Substitutions in a nanobody modelled against an Actinomycetota phosphodiesterase

The target was a phosphodiesterase from Actinomycetota, or possibly one domain of it.

Target sequence: MPDNPARSAQAATDLWSDVERSGYYPELMADALRAAIGSDDILAHVVHQETTIDDDMGIRRHVTVLVATPARLVVCHTDEHPPAEGHPYPHATTTTEVVPISRITSVALTTTVANPAAYVPGAACREATLVIGWGAVGHLDLEPASCGDENCEADHGYTGTMSADDLSLRVSEDGDGPAVVAQVLHFAGVVSEAASRART

Starting nanobody sequence: QVQLVESGGGMVQPGGSLRLSCAASGFTSGYYVDSWVRRAPGKGPEWVSDINWDGSGIWYADSVKGRFTISRDNAKNTLYLQMNSLKPEDTALYYCARMEVYRYNPRYHWGQGTQVTVSS

Nothing here was measured; all structures and effects on binding are computed predictions.

1. The S35R+D50S+Y108L form of the binder (residues numbered sequentially along each chain) was predicted to grip the target less tightly than the starting design. The substitutions lay in CDR1, CDR2 and CDR3, respectively. Neither design could be placed reliably on the target, so no contact could account for the difference. The starting design remained the running best.

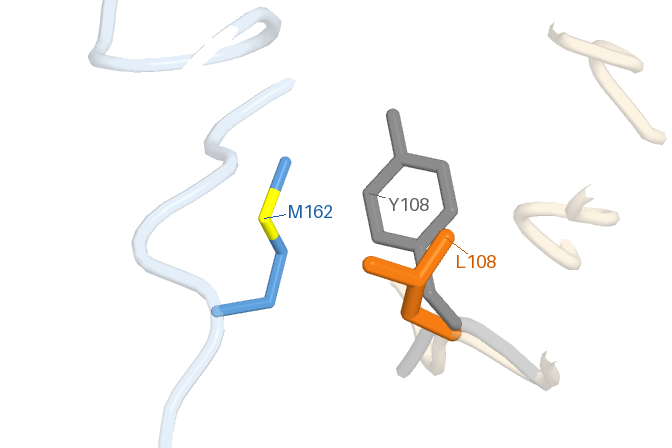
Binder Y108L near target M162, with the old binder overlaid on the new pose; in close-ups the old side chain is gray, the new one orange and target residues blue. Each close-up shows one of several predicted models, with close polar atoms joined by dashes; the discussion ignores those that don't recur across predictions.

2. The D50Y+S56G+P106S substitutions reduced predicted affinity for the target. They exchanged an acid for an aromatic ring and removed a small side chain in CDR2, while replacing a proline in CDR3. The binding mode remained uncertain, leaving the loss unexplained, and the mutant was dropped.

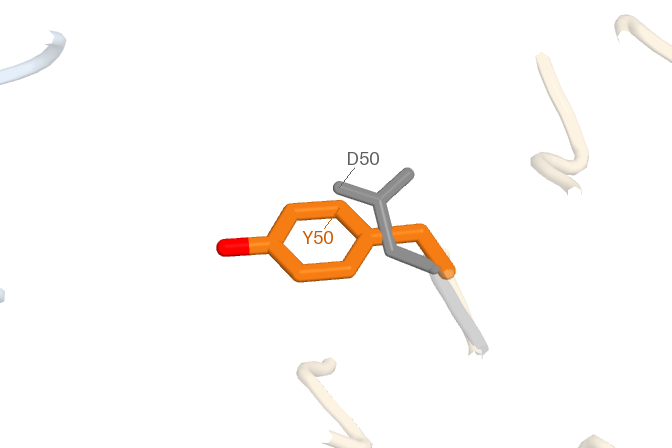
Binder D50Y, with the old binder overlaid on the new pose and no target residue near enough to draw.

3. The CDR2 and CDR3 substitutions W53S+P106L in the binder weakened predicted binding. A large aromatic side chain gave way to a small polar one, and a rigid proline to leucine. Without a dependable model of either complex, neither change could be tied to a contact, and neither was kept.

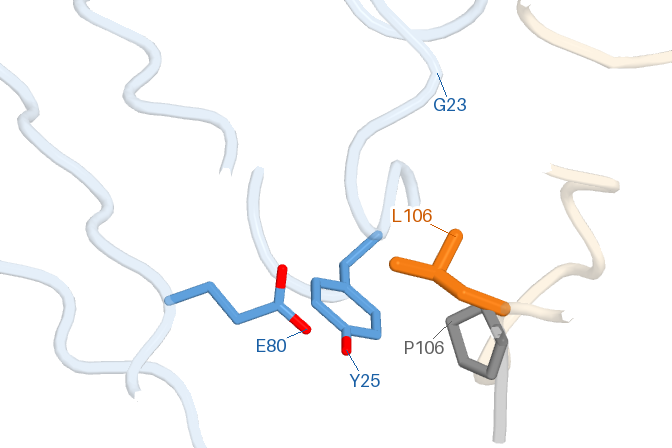
Binder P106L with target G23, Y25 and E80.

4. With A97L+Y102I+Y108W, the binder was predicted to bind the target less tightly. All three substitutions made CDR3 more hydrophobic, but the nanobody still found no well-defined position on the target. The starting design was retained.

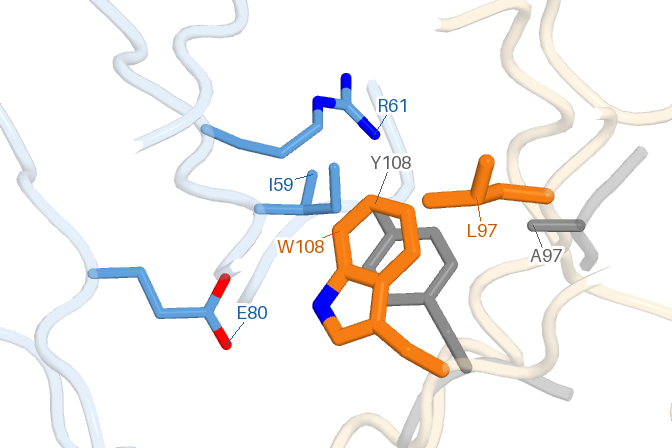
Binder Y108W and A97L with target I59, R61 and E80.

5. Introduced into the binder, V33M gave an improved predicted affinity. A credible binding mode emerged, in which M33 of CDR1 lay against target R61. Methionine is longer and more flexible than valine and may have reached a surface that the branched side chain could not, although the earlier complex was too uncertain for a direct comparison. This mutant became the running best.

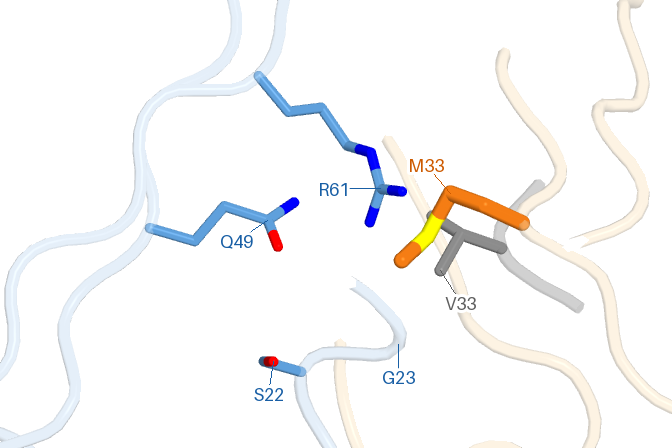
Binder V33M with target S22, G23, Q49 and R61.

6. Predicted binding strength for the W53S+P106I+Y108D mutant was far lower than for the running best. Beforehand, binder W53 had rested on target G23, binder P106 had grazed target Y25 and E80, and binder Y108 had covered target I59. The mutant lost its defined binding mode and was discarded. Removing two aromatic contacts was a plausible cause, but the individual effects could not be separated.

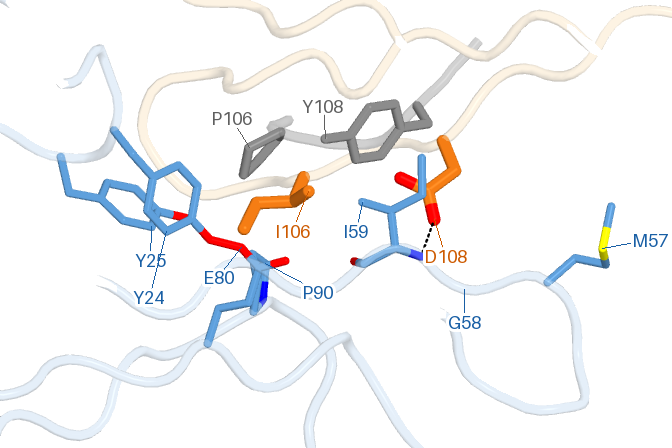
Binder P106I and Y108D with target residues including Y24, Y25, I59 and E80.

7. The V101L+P106I+Y108D form of the binder was predicted to grip the target less tightly. It shared two substitutions with mutant 6, but kept binder W53 and lengthened V101, which had also lain against target G23. Again no reliable complex formed, and the mutant was set aside. The smaller loss was consistent with a benefit from W53, L101 or both.

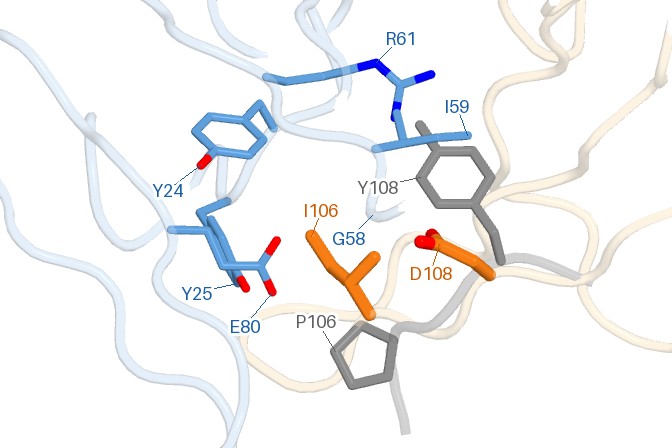
Binder P106I and Y108D with target residues including Y25, I59, R61 and E80.

8. The W59F substitution greatly reduced predicted affinity for the target. Binder W59, in CDR2, had packed against target Q49, and with phenylalanine there the nanobody could no longer be placed with confidence. Since this was the only change, an aromatic ring alone appeared insufficient, and the size or shape of the indole probably mattered. W59 was retained.

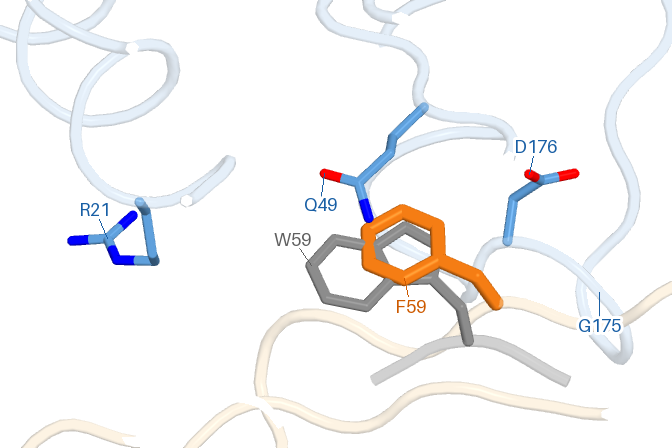
Binder W59F with target R21, Q49, G175 and D176.

9. The CDR3 substitutions V101L+N105P+P106I in the binder strengthened predicted binding. L101 kept valine's contact with target G23, P105 met target P90 where asparagine had lacked a stable partner, and I106 turned a glancing contact into packing against target Y24, Y25 and E80. Elsewhere, binder D54 and S56 gained a salt bridge and a hydrogen bond, respectively, to target R21, and binder M99 replaced M33 against target R61. Binder N52 lost its hydrogen bond to the target R21 backbone, and binder W53 left target G23. Broader nonpolar contact may have driven the gain. Two of these substitutions had also been in mutant 7, so their companions evidently mattered. All three were carried forward.

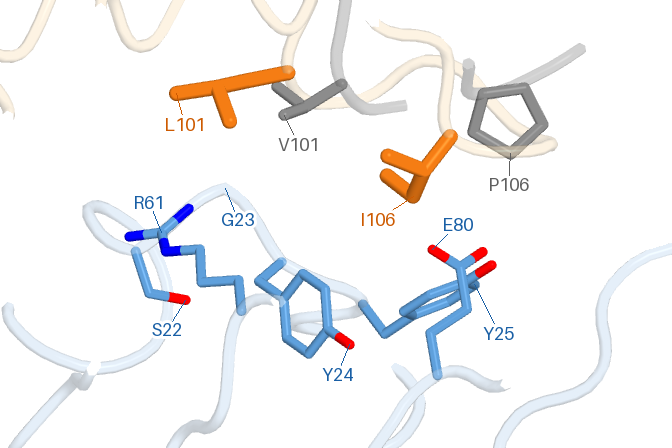
Binder P106I and V101L with target residues including G23, Y24, Y25 and E80.

10. With D50Q+Y104V+I106S, the binder was predicted to bind far less tightly. Binder D50 had hydrogen-bonded to target T51, while binder Y104 had both packed against target Y25 and bonded to its backbone. Shortening binder residues 104 and 106 together probably stripped much of the cover from Y25, but the new complex was too uncertain to confirm this. The running best was unchanged.

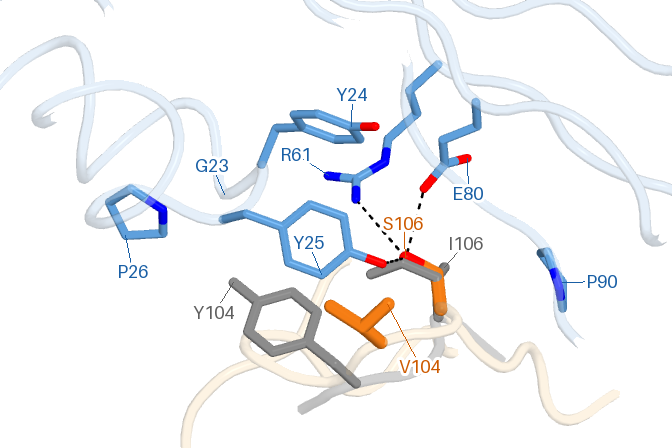
Binder I106S and Y104V with target residues including Y24, Y25, P26 and E80.

11. Introduced into the binder, M99G+Y108D improved predicted affinity. In CDR3, D108 preserved the contact with target I59 and added a salt bridge to target R61, which binder G99 only brushed where methionine had packed. Binder M33 and D50 gained packing and a hydrogen bond, respectively, with target Y24, as binder I106 left it. At target R21, the salt bridge from binder D54 disappeared and the hydrogen bond from binder S56 passed to the serine's backbone. Removing methionine may have let the aspartate reach R61, which would fit the losses with Y108D in mutants 6 and 7, although those differed elsewhere too. Both substitutions were kept.

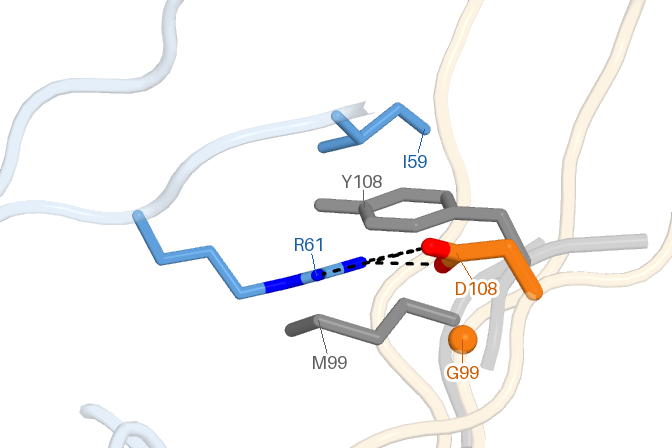
Binder Y108D and M99G with target I59 and R61.

12. Predicted binding strength for the Y31N+D50N+Y102N mutant was higher than for the running best. Binder N50 kept the hydrogen bonds to target Y24 and T51 and added one to Q49, plausibly because an amide can donate as well as accept. Binder residue 31 had no persistent contact in either form, and Y102N gave up packing against target E20, G23 and P26 and a bond to the E20 backbone. Framework W47 of the binder gained contact with target I53, while binder P105 left target P90. N50 offered a likely explanation but was not tested alone. This mutant became the running best.

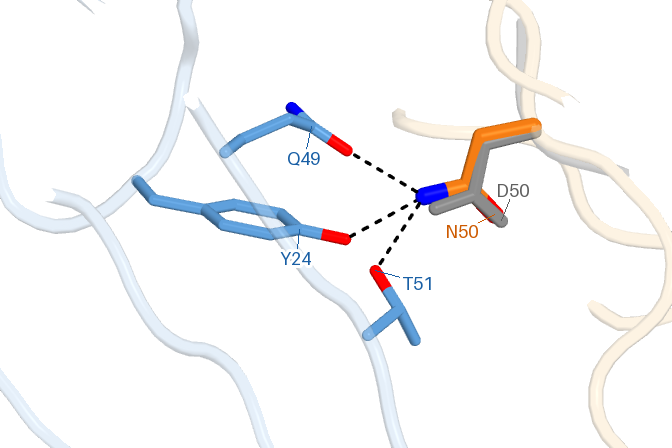
Binder D50N with target Y24, Q49 and T51.

13. The W53E+D54E+I58G form of the binder was predicted to grip the target far less tightly. In CDR2, W53 had lain against target R21 and G23, whereas E53 made no lasting contact. Binder E54 only grazed R21, and G58, like isoleucine, merely skirted target G175 and D176. Binder N52 and S56 also lost contacts with R21, although binder Y60 gained one with G175. Acidic side chains apparently could not replace packing around this arginine, and the mutant was dropped.

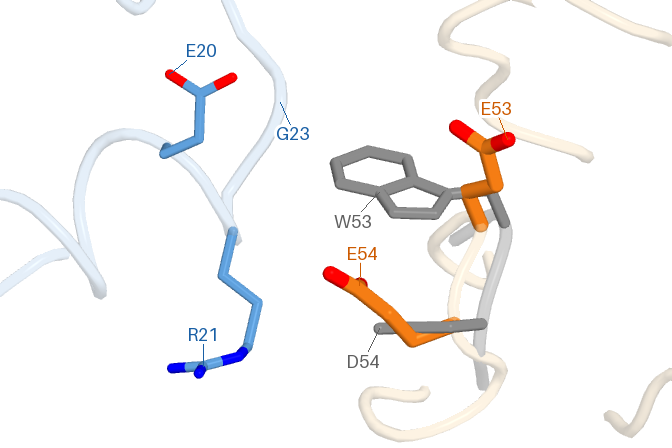
Binder W53E and D54E with target E20, R21 and G23.

14. The W59Y substitution sharply reduced predicted affinity. Tyrosine still met target Q49 and also reached D176, but binder N50 lost its hydrogen bonds to target Y24 and Q49. Binder M33 moved from Y24 to target R61, and new contacts of binder N102 and I106 with target P26 and Y24, respectively, did not compensate. Together with mutant 8, this suggested that tryptophan's larger ring helped seat the neighbouring interface. W59 stayed.

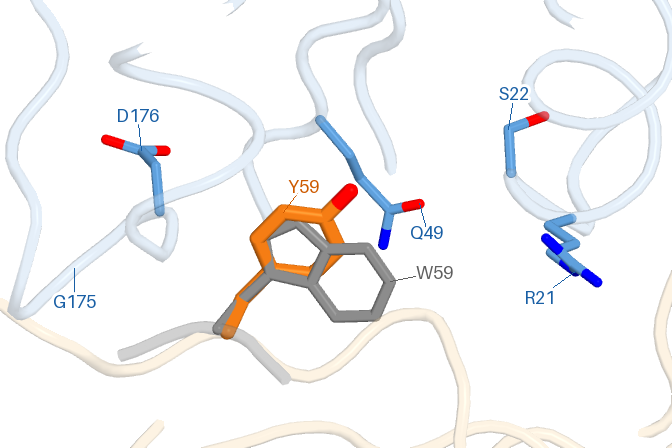
Binder W59Y with target R21, S22, Q49, G175 and D176.

15. The CDR2 and CDR3 substitutions W59N+L101N+I106Q in the binder greatly weakened predicted binding. N59 only skimmed target Q49, G175 and D176, N101 traded packing against target G23 and Y24 for a backbone hydrogen bond with Y24, and Q106 lost isoleucine's contacts with target Y25 and R61. Binder M33 and N102 gained packing, but binder N50 lost its bonds to Y24 and Q49, and binder W53 left G23. The amides seemed poor replacements for hydrophobic bulk, and none was kept.

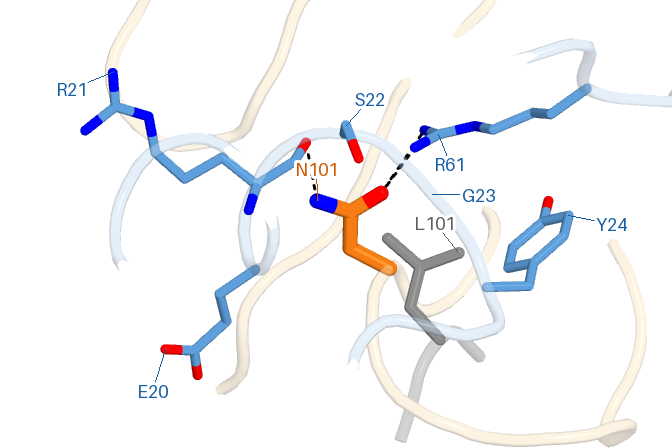
Binder L101N with target residues including S22, G23, Y24 and R61.

16. With M33I+W53S+L101I, the binder was predicted to bind less tightly. I33 preserved the contact with target Y24, but I101 lost it and retained only target G23. S53 lacked tryptophan's packing against target R21 and G23, and binder S56 also parted from R21. Thinner coverage of this target segment probably contributed, though no single substitution could be blamed. The running best stood.

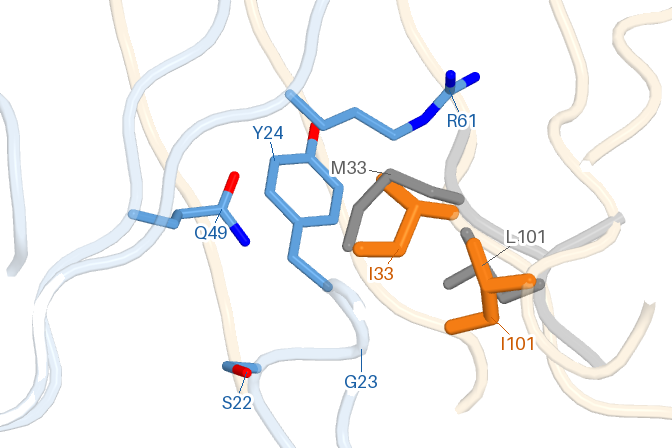
Binder M33I and L101I with target S22, G23, Y24, Q49 and R61.

17. Introduced into the binder, L101R severely compromised predicted affinity. Arginine stayed against target G23, formed a salt bridge with target E20 and hydrogen-bonded to the backbones of both. However, leucine's packing against target Y24 was lost, as was that of binder S56 against target R21. The new polar contacts may not have repaid the lost packing and the cost of desolvating a charge. L101 was retained.

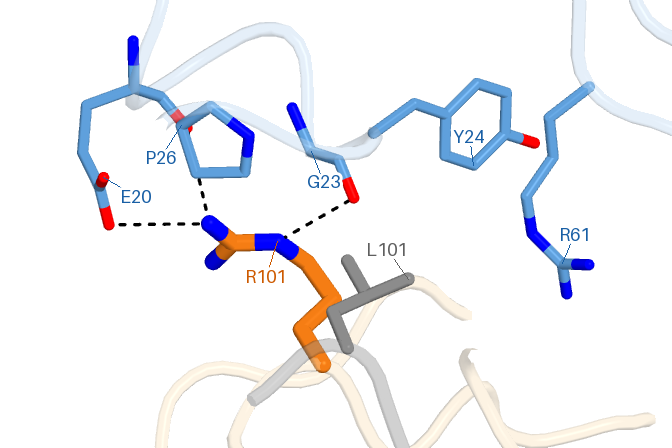
Binder L101R with target E20, G23, Y24, P26 and R61.

18. Predicted binding strength for the N50R+W53Y+I58T mutant was far lower than for the running best. Binder R50 bonded to target Q49 and the S22 backbone but no longer to Y24 or T51, and binder Y53 and T58 had no stable partners. The nanobody shifted, losing the packing of its M33 and S56 and the salt bridge from its D62 to target R170. Arginine may have been too long for the site, although the other CDR2 changes could have contributed. The mutant was discarded.

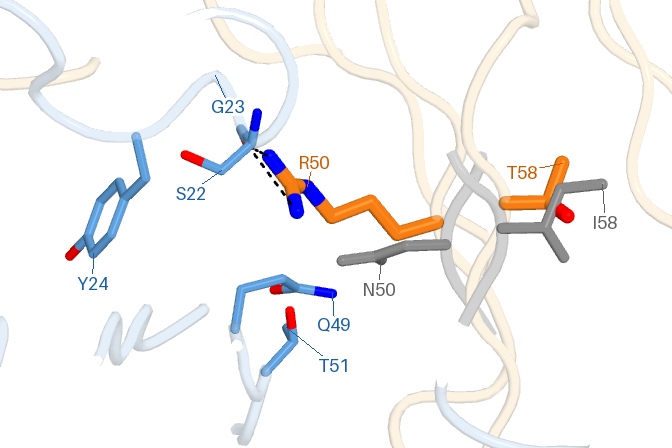
Binder N50R and I58T with target S22, G23, Y24, Q49 and T51.

The best design overall was mutant 12, which carried Y31N+V33M+D50N+M99G+V101L+Y102N+N105P+P106I+Y108D. It was predicted to bind far better than the starting design, through a confidently modelled interface.

Final nanobody sequence: QVQLVESGGGMVQPGGSLRLSCAASGFTSGNYMDSWVRRAPGKGPEWVSNINWDGSGIWYADSVKGRFTISRDNAKNTLYLQMNSLKPEDTALYYCARGELNRYPIRDHWGQGTQVTVSS

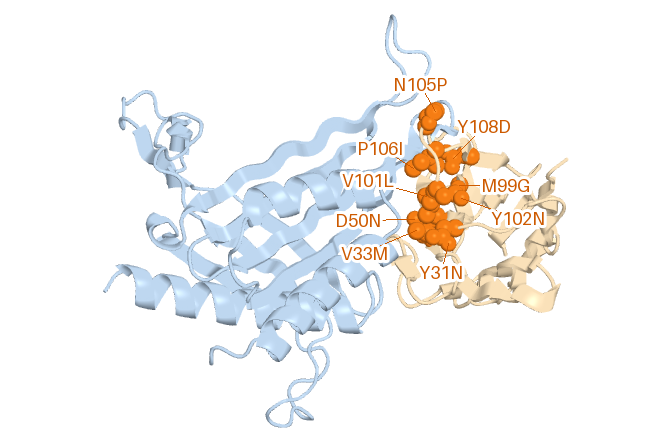
The whole final complex, with the target pale blue, the binder pale orange and side chains that differ from the start as orange spheres.

Overall, the predictions favored hydrophobic and aromatic cover of the target segment from R21 to Y25, supplied by binder M33, W53, L101, Y104 and I106. Beside this, they favored tryptophan at binder position 59 against target Q49, a short amide at 50 bonding to target Y24, Q49 and T51, and an acid at 108 facing target R61 when accompanied by glycine at 99. The binder's framework completed the interface, with V37, P45, W47, Y95 and W110 around target I53, M57 and I59, and Y60, D62 and K65 along target R170 to G175. Single substitutions supported M33, W59 and L101 directly, whereas the other CDR preferences rested on combinations. The predictions disfavored smaller rings at binder position 59, arginine at 101, and combinations that replaced W53, enlarged residue 50 or made residue 106 polar. In particular, they did not favor trading nonpolar packing over target G23 and Y24 for extra polar contacts.